Interviewer: The starting design is a nanobody against a bacterial co-chaperone DjlA N-terminal domain-containing protein.

The target sequence is MEPARWILELMFLTAWSDGTFGSSEALAIHKLVAQVPLLRGLRQTGGIDLAAKRRLDERGLEACVREAAAAITDRAQRELAFQSCARVSGADGAFGPEEATVLRILREAWQFSDEDVQRLLVLATRP

The nanobody sequence is DVQLVESGGGLVQPGGSLRLSCAASESISNFFHMAWYRQGPGEQRELVAVIFNSGSAGYADSVKGRFTISRDNAKNMVYLLMSNLRPEDTAVYYCNRGPYGPWGQGTQVTVSS

Predicted structure:
């Protein structure tokens, strides 16, 4: 499946990860879809946000995140996904338990070093 | 492609309320998000509110607590309920799937004493 759809899936999983999908996450996802070239061209599919929530409820966060992580094989797309999830979670170089969970799983799945993570978190705070 | 038609604007006094409507030519459930934008005189178009197919919503700081975005998938409608309106809310309001066109004609909201 197209990498852009998996990245968007990860963004919604991040937004739902604490059980609520709040205003800041909604604005962040909207801005990312508008600003990031790979996401901007994504054809619309109704219900993708609801489908992510349903899968999360049925299979749990770790299983869903690891499935999406396995589907993204390109390093640059993995880095974009990590940055995008960081922007949605509001992580700015720090990890809260719920807000950092998706990032922690992705770091493990993709074997990002501490240096990689720090670099990507810095990039996620830039406009 | 999909056609979006805005309505419900008008002239209102400060503190007043309006409900804007956005009618779609196809099912809005086909889109994972819908948004309202506005453009004041001489200003750039700005995001006001976004709503996702799940019902999750986000608001610009300038309108949070005063505006409510909603959607009715059965009627193919997106709404913006505006309360406690202020002169700075004066703008043409547009409904869209994102920040890029095509844009409809919009609906004018004028808040004036």
């Amino acid at each position: 499946m197209e990498p852009a759809r998996w990245i968007l899936e990860l963004m919604f999983l991040t937004a739902w990860s604490d059980g609520t999908f709040g205003s800041s996450e909604a604005l962040a996802i909207h801005k990312l879809v508008a600003q990031v070239p790979l996401l901007r061209g994504l054809r619309q599919t109704g219900g993708i946000d609801l489908a992510a929530k349903r899968r999360l409820d049925e299979r749990g966060l770790e299983a869903c995140v690891r499935e999406a992580a396995a589907a993204i094989t390109d390093r640059a797309q993995r880095e974009l996904a990590f940055q995008s999830c960081a922007r949605v979670s509001g992580a700015d170089g720090a990890f809260g338990p719920e807000e950092a969970t998706v990032l922690r799983i992705l770091r493990e799945a993709w074997q990002f070093s501490d240096e990689d993570v720090q670099r990507l978190l810095v990039l996620a705070t830039r406009p | 492609d999909v056609q979006l038609v805005e309505s419900g604007g008008g002239l209102v006094q400060p503190g007043g309320s309006l409900r804007l409507s956005c009618a779609a030519s196809e099912s809005i459930s086909n889109f994972f998000h819908m948004a309202w934008y506005r453009q004041g005189p001489g200003e750039q178009r700005e995001l006001v509110a976004v709503i996702f197919n799940s019902g999750s919503a986000g608001y610009a700081d300038s309108v949070k607590g005063r505006f409510t975005i909603s959607r009715d998938n059965a009627k193919n409608m997106v709404y913006l309920l505006m309360s406690n309106l202020r002169p700075e809310d004066t703008a043409v309001y547009y409904c869209n799937r994102g920040p890029y066109g095509p844009w409809g004609q919009g609906t004018q909201v004028t808040v004036s004493s």

How does it sit?

Designer: Structures and binding changes alike come from a model's predictions for each variant's interface, not from measurement. Numbering is sequential along each chain, not by an antibody scheme.

The nanobody covers several helices and adjoining loops. In CDR1, its Phe32 rests against the target's Leu8, Phe12, Val33 and Ile48. In CDR2, its Phe52 meets the target's Phe12, Phe21, Ala26 and Ile29, while its Asn53 and Ser54 hydrogen-bond to the target's Asp49. The nanobody's His33 and framework Tyr37 bond to the target's His30, and its CDR3 reaches the target's Ala34, Arg40 and Gln44.

Interviewer: With that as the baseline, what does G58D in CDR2 do?

Designer: It is predicted to impair binding severely. Gly58 lies just against the target's Ser23, Ala26 and Leu27, and with aspartate the model cannot place the nanobody reliably. There is probably little room for a charged side chain beside that helix.

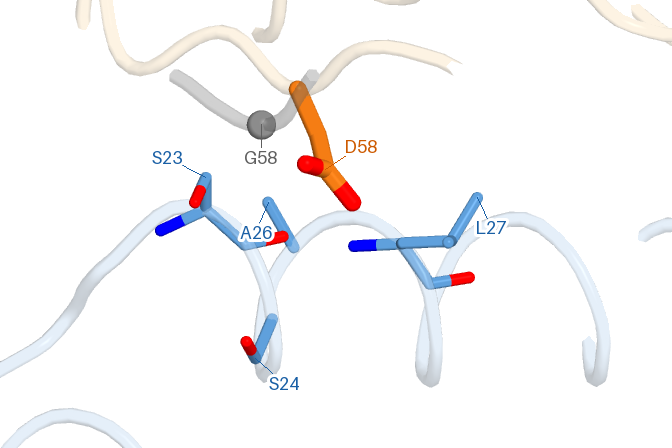
G58D near the target's Ser23, Ala26 and Leu27, with the old side chain gray, the new one orange and target residues blue. Each close-up shows one of several predicted models, with close polar atoms joined by dashes; only those that persist from model to model count as bonds in the text.

Interviewer: What about N30D in CDR1 with Y100G in CDR3?

Designer: Predicted binding is about the same. Position 30 bonds to the target's Gly46 backbone to backbone, which aspartate preserves. Gly100 gives up tyrosine's contacts with the target's Ala34 and Arg40, so those seem dispensable in this pairing.

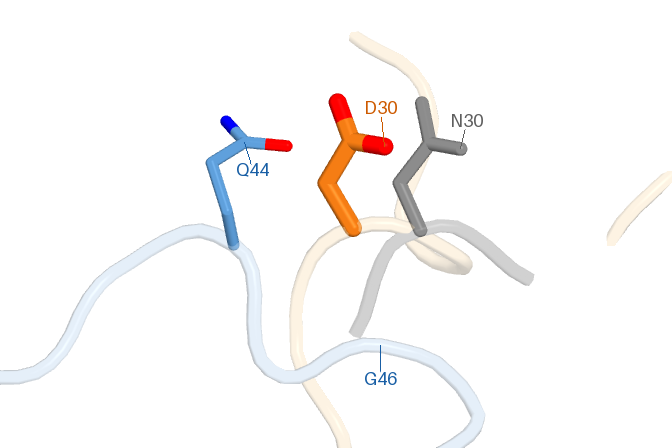
N30D beside the target's Gln44 and Gly46.

Interviewer: And A57T, in CDR2?

Designer: It is expected to bind much like the baseline. Alanine and threonine both only graze the target's Gly22, Ser23 and Ala26, suggesting space for a slightly larger side chain but little to gain.

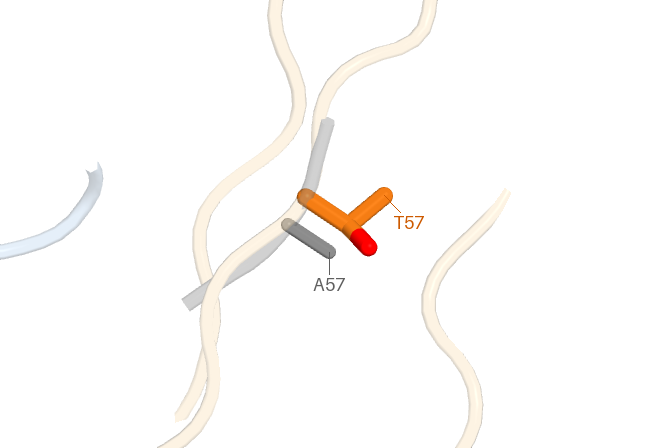
A57T, with no target residue close enough to be drawn.

Interviewer: How do S29H and N30D fare together in CDR1?

Designer: They leave predicted binding essentially unchanged. His29, like serine, only skims the target's Gly46. Asp30 keeps the backbone bond to that glycine and adds one to the target's Thr45, neither of which uses its side chain.

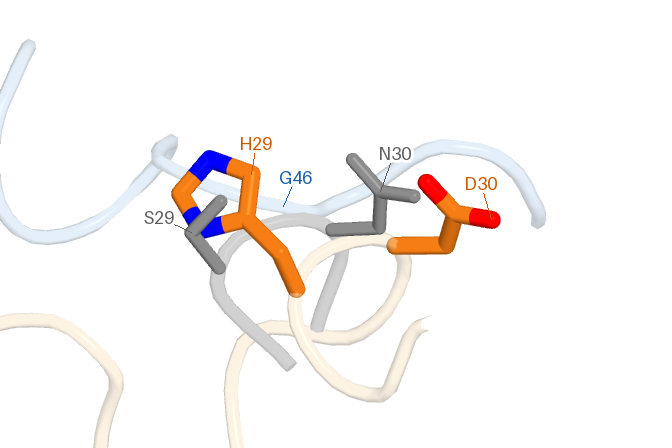
S29H and N30D near the target's Gly46.

Interviewer: What happens with F32R and N53E?

Designer: This variant is expected to be a far weaker binder, and it has no dependable pose. Arginine brings charge to the hydrophobic patch Phe32 covers, while glutamate puts an acid near the target's acidic Asp49. Either could be responsible.

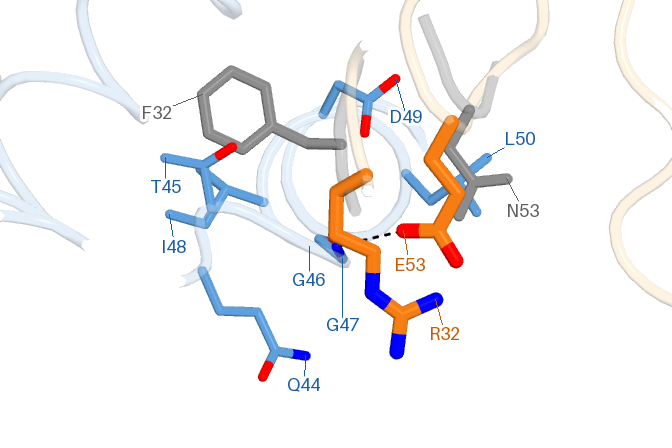
F32R and N53E along the target's stretch from Gln44 to Leu50.

Interviewer: What does S56L do in CDR2?

Designer: Binding is predicted to hold steady. Serine touches the target's Phe21, and leucine also reaches its Phe12 and Ala26. However, the nanobody's Phe52 loses contact with that Phe21, so the packing may simply be redistributed.

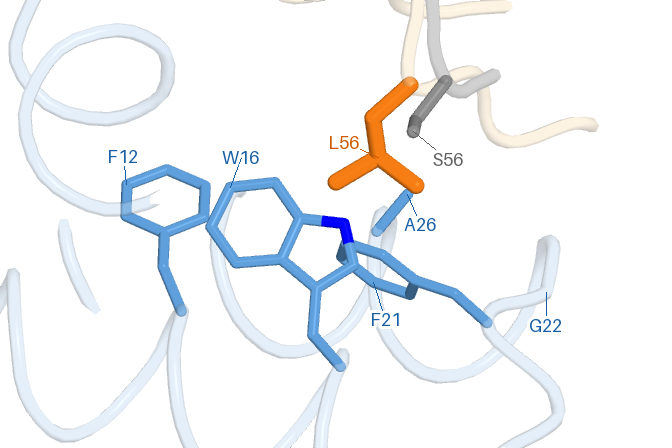
S56L among the target's Phe12, Trp16, Phe21 and Ala26.

Interviewer: And N53K alone?

Designer: It is predicted to impair binding greatly. Lysine retains asparagine's backbone bond to the target's Asp49 and adds contact with its Gly47 and Leu50, so the contacts don't explain the loss. No salt bridge appears, despite the nearby acid.

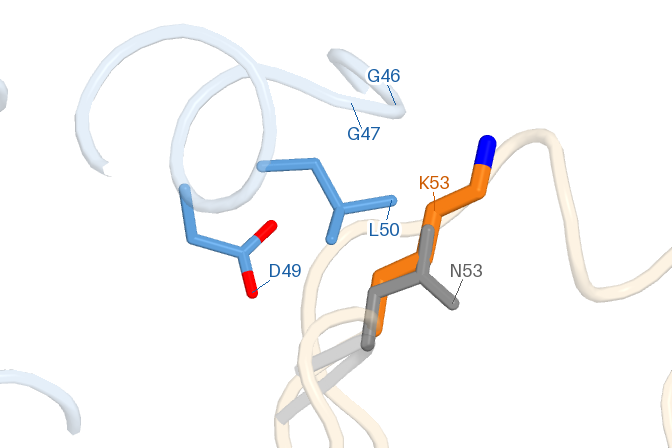
N53K near the target's Gly47, Asp49 and Leu50.

Interviewer: What about Y59S, also in CDR2?

Designer: The prediction barely moves. Position 59 bonds to the target's Ser23 through its backbone, which serine does as well as tyrosine. The ring appears unnecessary.

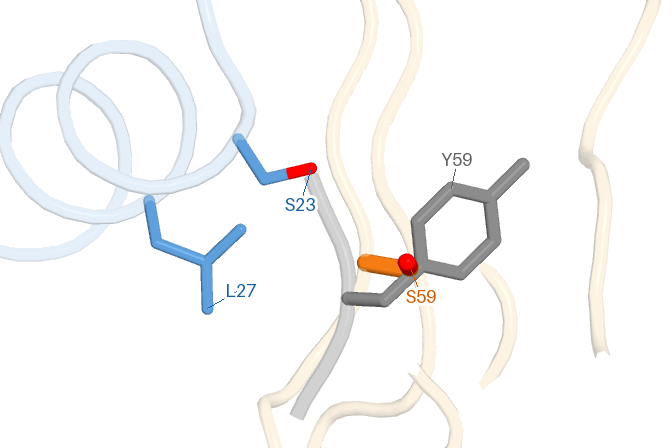
Y59S beside the target's Ser23 and Leu27.

Interviewer: How does CDR2 take V50D with F52W?

Designer: A much weaker binder is expected, and the pose shifts. Asp50 leaves valine's place against the target's Ala26 and His30 and bonds to the backbone of its Ser23. Trp52 gains the target's Ala15 and Trp16 but loses its Ile29. The nanobody's Phe32 also slips off the target's Leu8 and Ile48. New charge, extra bulk or both may dislodge it.

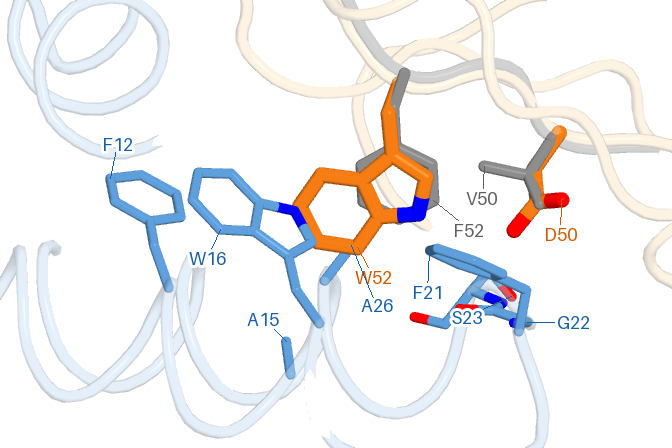
V50D and F52W near the target's Phe12, Trp16, Ser23 and Ala26, with the old binder laid onto the new pose.

Interviewer: What comes of F32W with G58P?

Designer: Together they are predicted to impair binding sharply, leaving the placement uncertain. Tryptophan may overfill Phe32's hydrophobic site, or proline may crowd the target helix beside Gly58 and constrain the nanobody's backbone. This variant cannot separate the two.

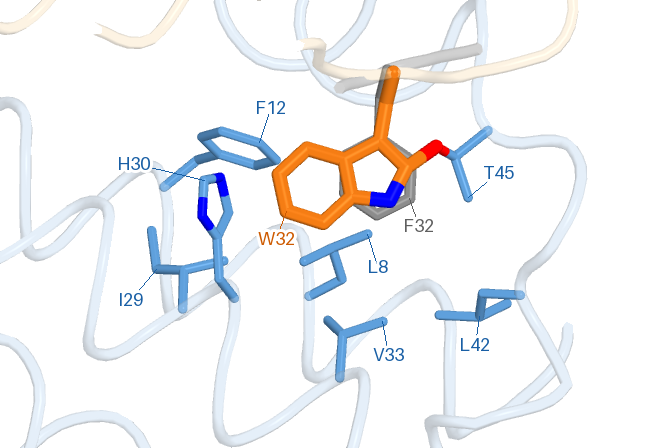
F32W among the target's Leu8, Phe12, Ile29 and Val33.

Interviewer: And H33N in CDR1 with V50W?

Designer: That is expected to be a far weaker binder, without a trustworthy pose. The nanobody's His33 and Val50 both contact the target's His30. Shortening one and greatly enlarging the other plausibly spoils the fit around it.

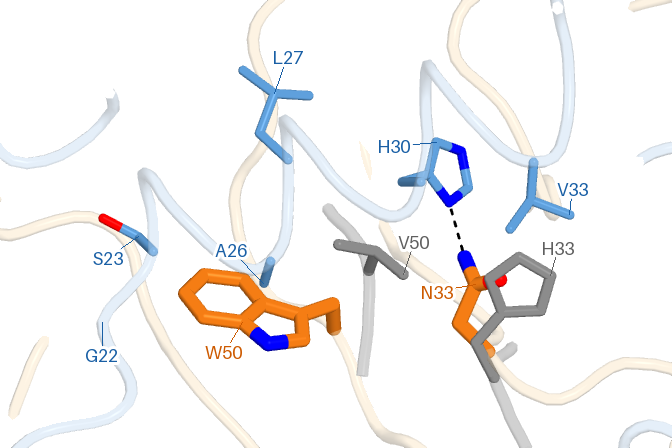
H33N and V50W near the target's Ala26, His30 and Val33.

Interviewer: What do N30I and F32H do?

Designer: Predicted binding stays level with the baseline. Ile30 bonds through its backbone to the target's Thr45 and Gly46. His32 keeps the target's Phe12 and Val33 but loses its Leu8 and Ile48, perhaps compensating with a hydrogen bond to that Thr45.

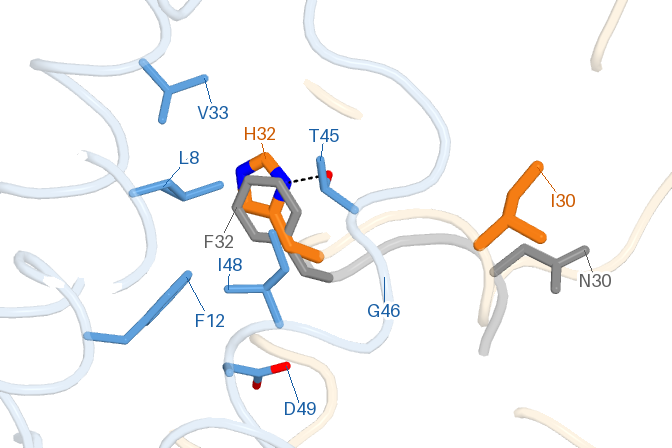
N30I and F32H near the target's Phe12, Val33, Thr45 and Gly46.

Interviewer: What about F32L alone?

Designer: It is predicted to improve binding and becomes the baseline. Leucine retains the target's Leu8, Phe12 and Val33, and trades its Ile48 for packing and a backbone bond with its Thr45. A smaller, still hydrophobic side chain may let the loops settle together more comfortably.

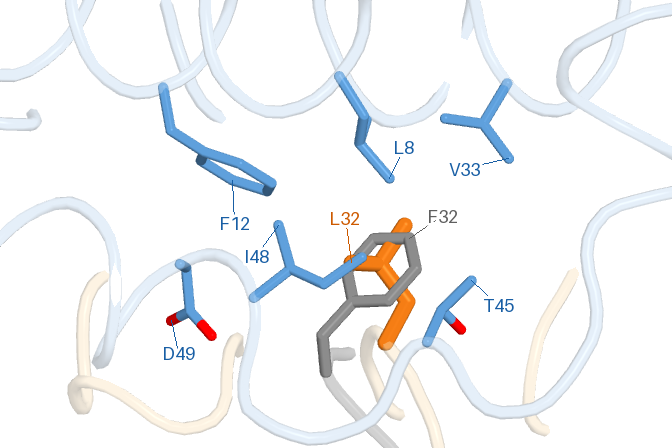
F32L among the target's Leu8, Phe12, Val33, Thr45 and Ile48.

Interviewer: With Leu32 carried forward, how do F31W and F52L fare?

Designer: They are predicted to impair binding heavily, and no convincing pose emerges. Phe31 now only brushes the target's Thr45 and Gly46, whereas Phe52 sits among its Phe12, Phe21, Ala26 and Ile29. Losing that ring is a plausible cause, though tryptophan's bulk could also matter.

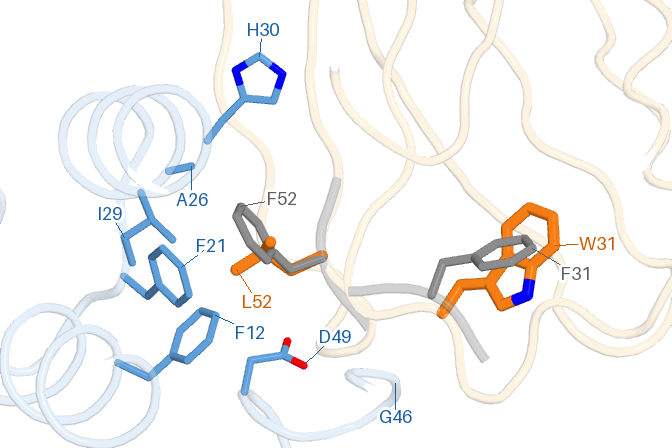
F31W and F52L near the target's Phe12, Phe21, Ile29 and Gly46, with the variant laid onto the earlier design's pose.

Interviewer: And F52Y with G55D, both in CDR2?

Designer: This variant is expected to be a stronger binder, so both mutations join the baseline. Tyr52 keeps phenylalanine's packing and adds hydrogen bonds to the backbone of the target's Ala26 and His30. Position 55 has no lasting contact before or after, which points toward tyrosine's hydroxyl without isolating it. The nanobody's Leu32 also moves from the target's Thr45 to its Leu42 and Arg43.

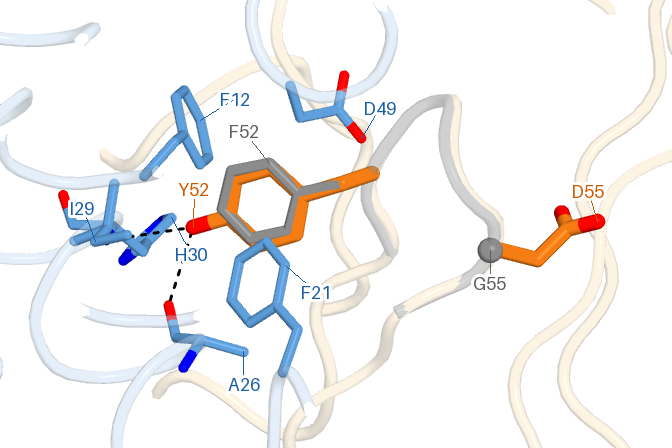
F52Y and G55D with the target's Phe12, Phe21, Ala26, Ile29 and His30.

Interviewer: What does A35Y do in CDR1?

Designer: It is predicted to impair binding drastically. Ala35 lightly touches the target's His30, and with tyrosine the model finds no reliable arrangement. A large ring probably cannot fit there.

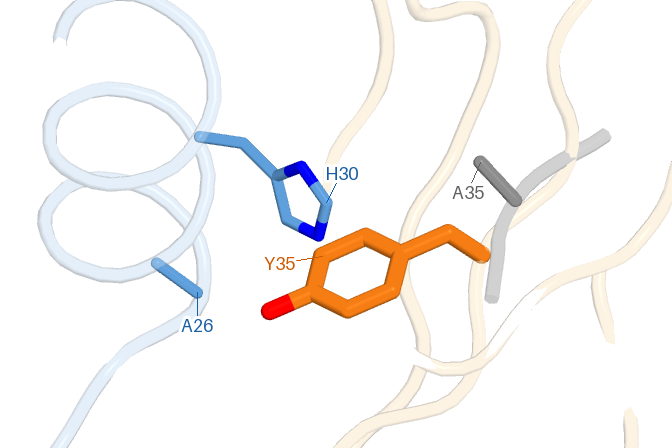
A35Y near the target's Ala26 and His30.

Interviewer: What about L32N with G58P?

Designer: Expect a much weaker binder, with its pose unresolved. Asparagine puts a polar amide where leucine meets the target's Leu8, Phe12 and Val33. But every variant replacing Gly58 fares badly, so proline alone might account for this.

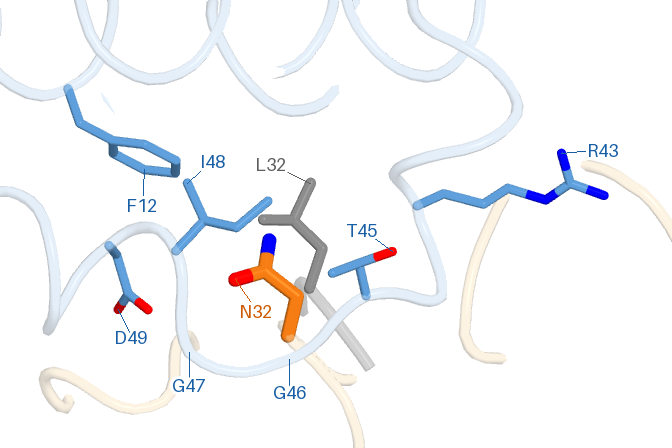
L32N near the target's Phe12, Arg43, Thr45 and Ile48.

Interviewer: And R97K in CDR3?

Designer: Predicted binding is practically unchanged, and the baseline stays. Arg97 now lies near the target's like-charged Arg43, while lysine makes no consistent contact. The nanobody's Leu32 returns from the target's Leu42 and Arg43 to its Thr45. Easing the possible repulsion brings no evident net gain.

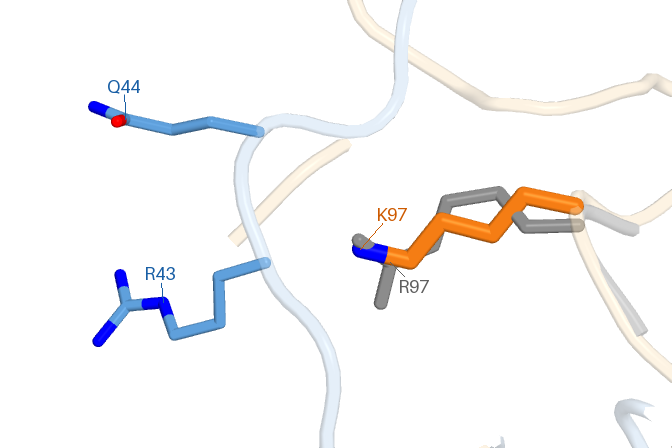
R97K near the target's Arg43 and Gln44.

Interviewer: Which design is best overall?

Designer: The one carrying F32L, F52Y and G55D. It is expected to be a far stronger binder than the starting design, and its interface is modelled with confidence.

Its sequence is DVQLVESGGGLVQPGGSLRLSCAASESISNFLHMAWYRQGPGEQRELVAVIYNSDSAGYADSVKGRFTISRDNAKNMVYLLMSNLRPEDTAVYYCNRGPYGPWGQGTQVTVSS

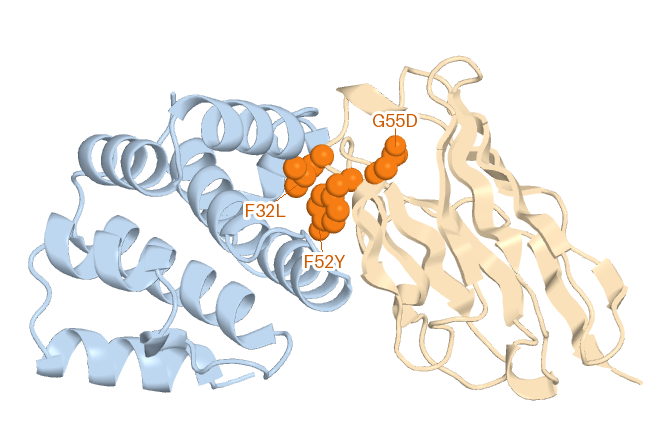
The final complex, with the target pale blue, the binder pale orange and the side chains that differ from the start as orange spheres.

Interviewer: What does this target want from a binder?

Designer: The predictions favor two well-fitted anchors. One is a medium-sized hydrophobic side chain, leucine at nanobody position 32, against the target's Leu8, Phe12 and Val33. The other is an aromatic ring at 52, against the target's Phe12, Phe21, Ala26 and Ile29. Tyrosine, which also bonds to the helix backbone, does best there, though it appears only alongside Asp55.

Around these, the predictions favor keeping the nanobody's His33, Tyr37, Leu47 and Val50 against the target's His30, and its Asn53 and Ser54 bonded to the target's Asp49. Nanobody positions 30 and 59 bond through their backbones and tolerate other side chains, while 29, 56, 57, 97 and 100 accept the substitutions tried without benefit.

The clearest things to avoid are aspartate at 58, a large ring at 35 and lysine at 53. On evidence from paired mutations only, the predictions also disfavor proline at 58, charge or extra bulk at 32 and 50, and leucine or tryptophan at 52.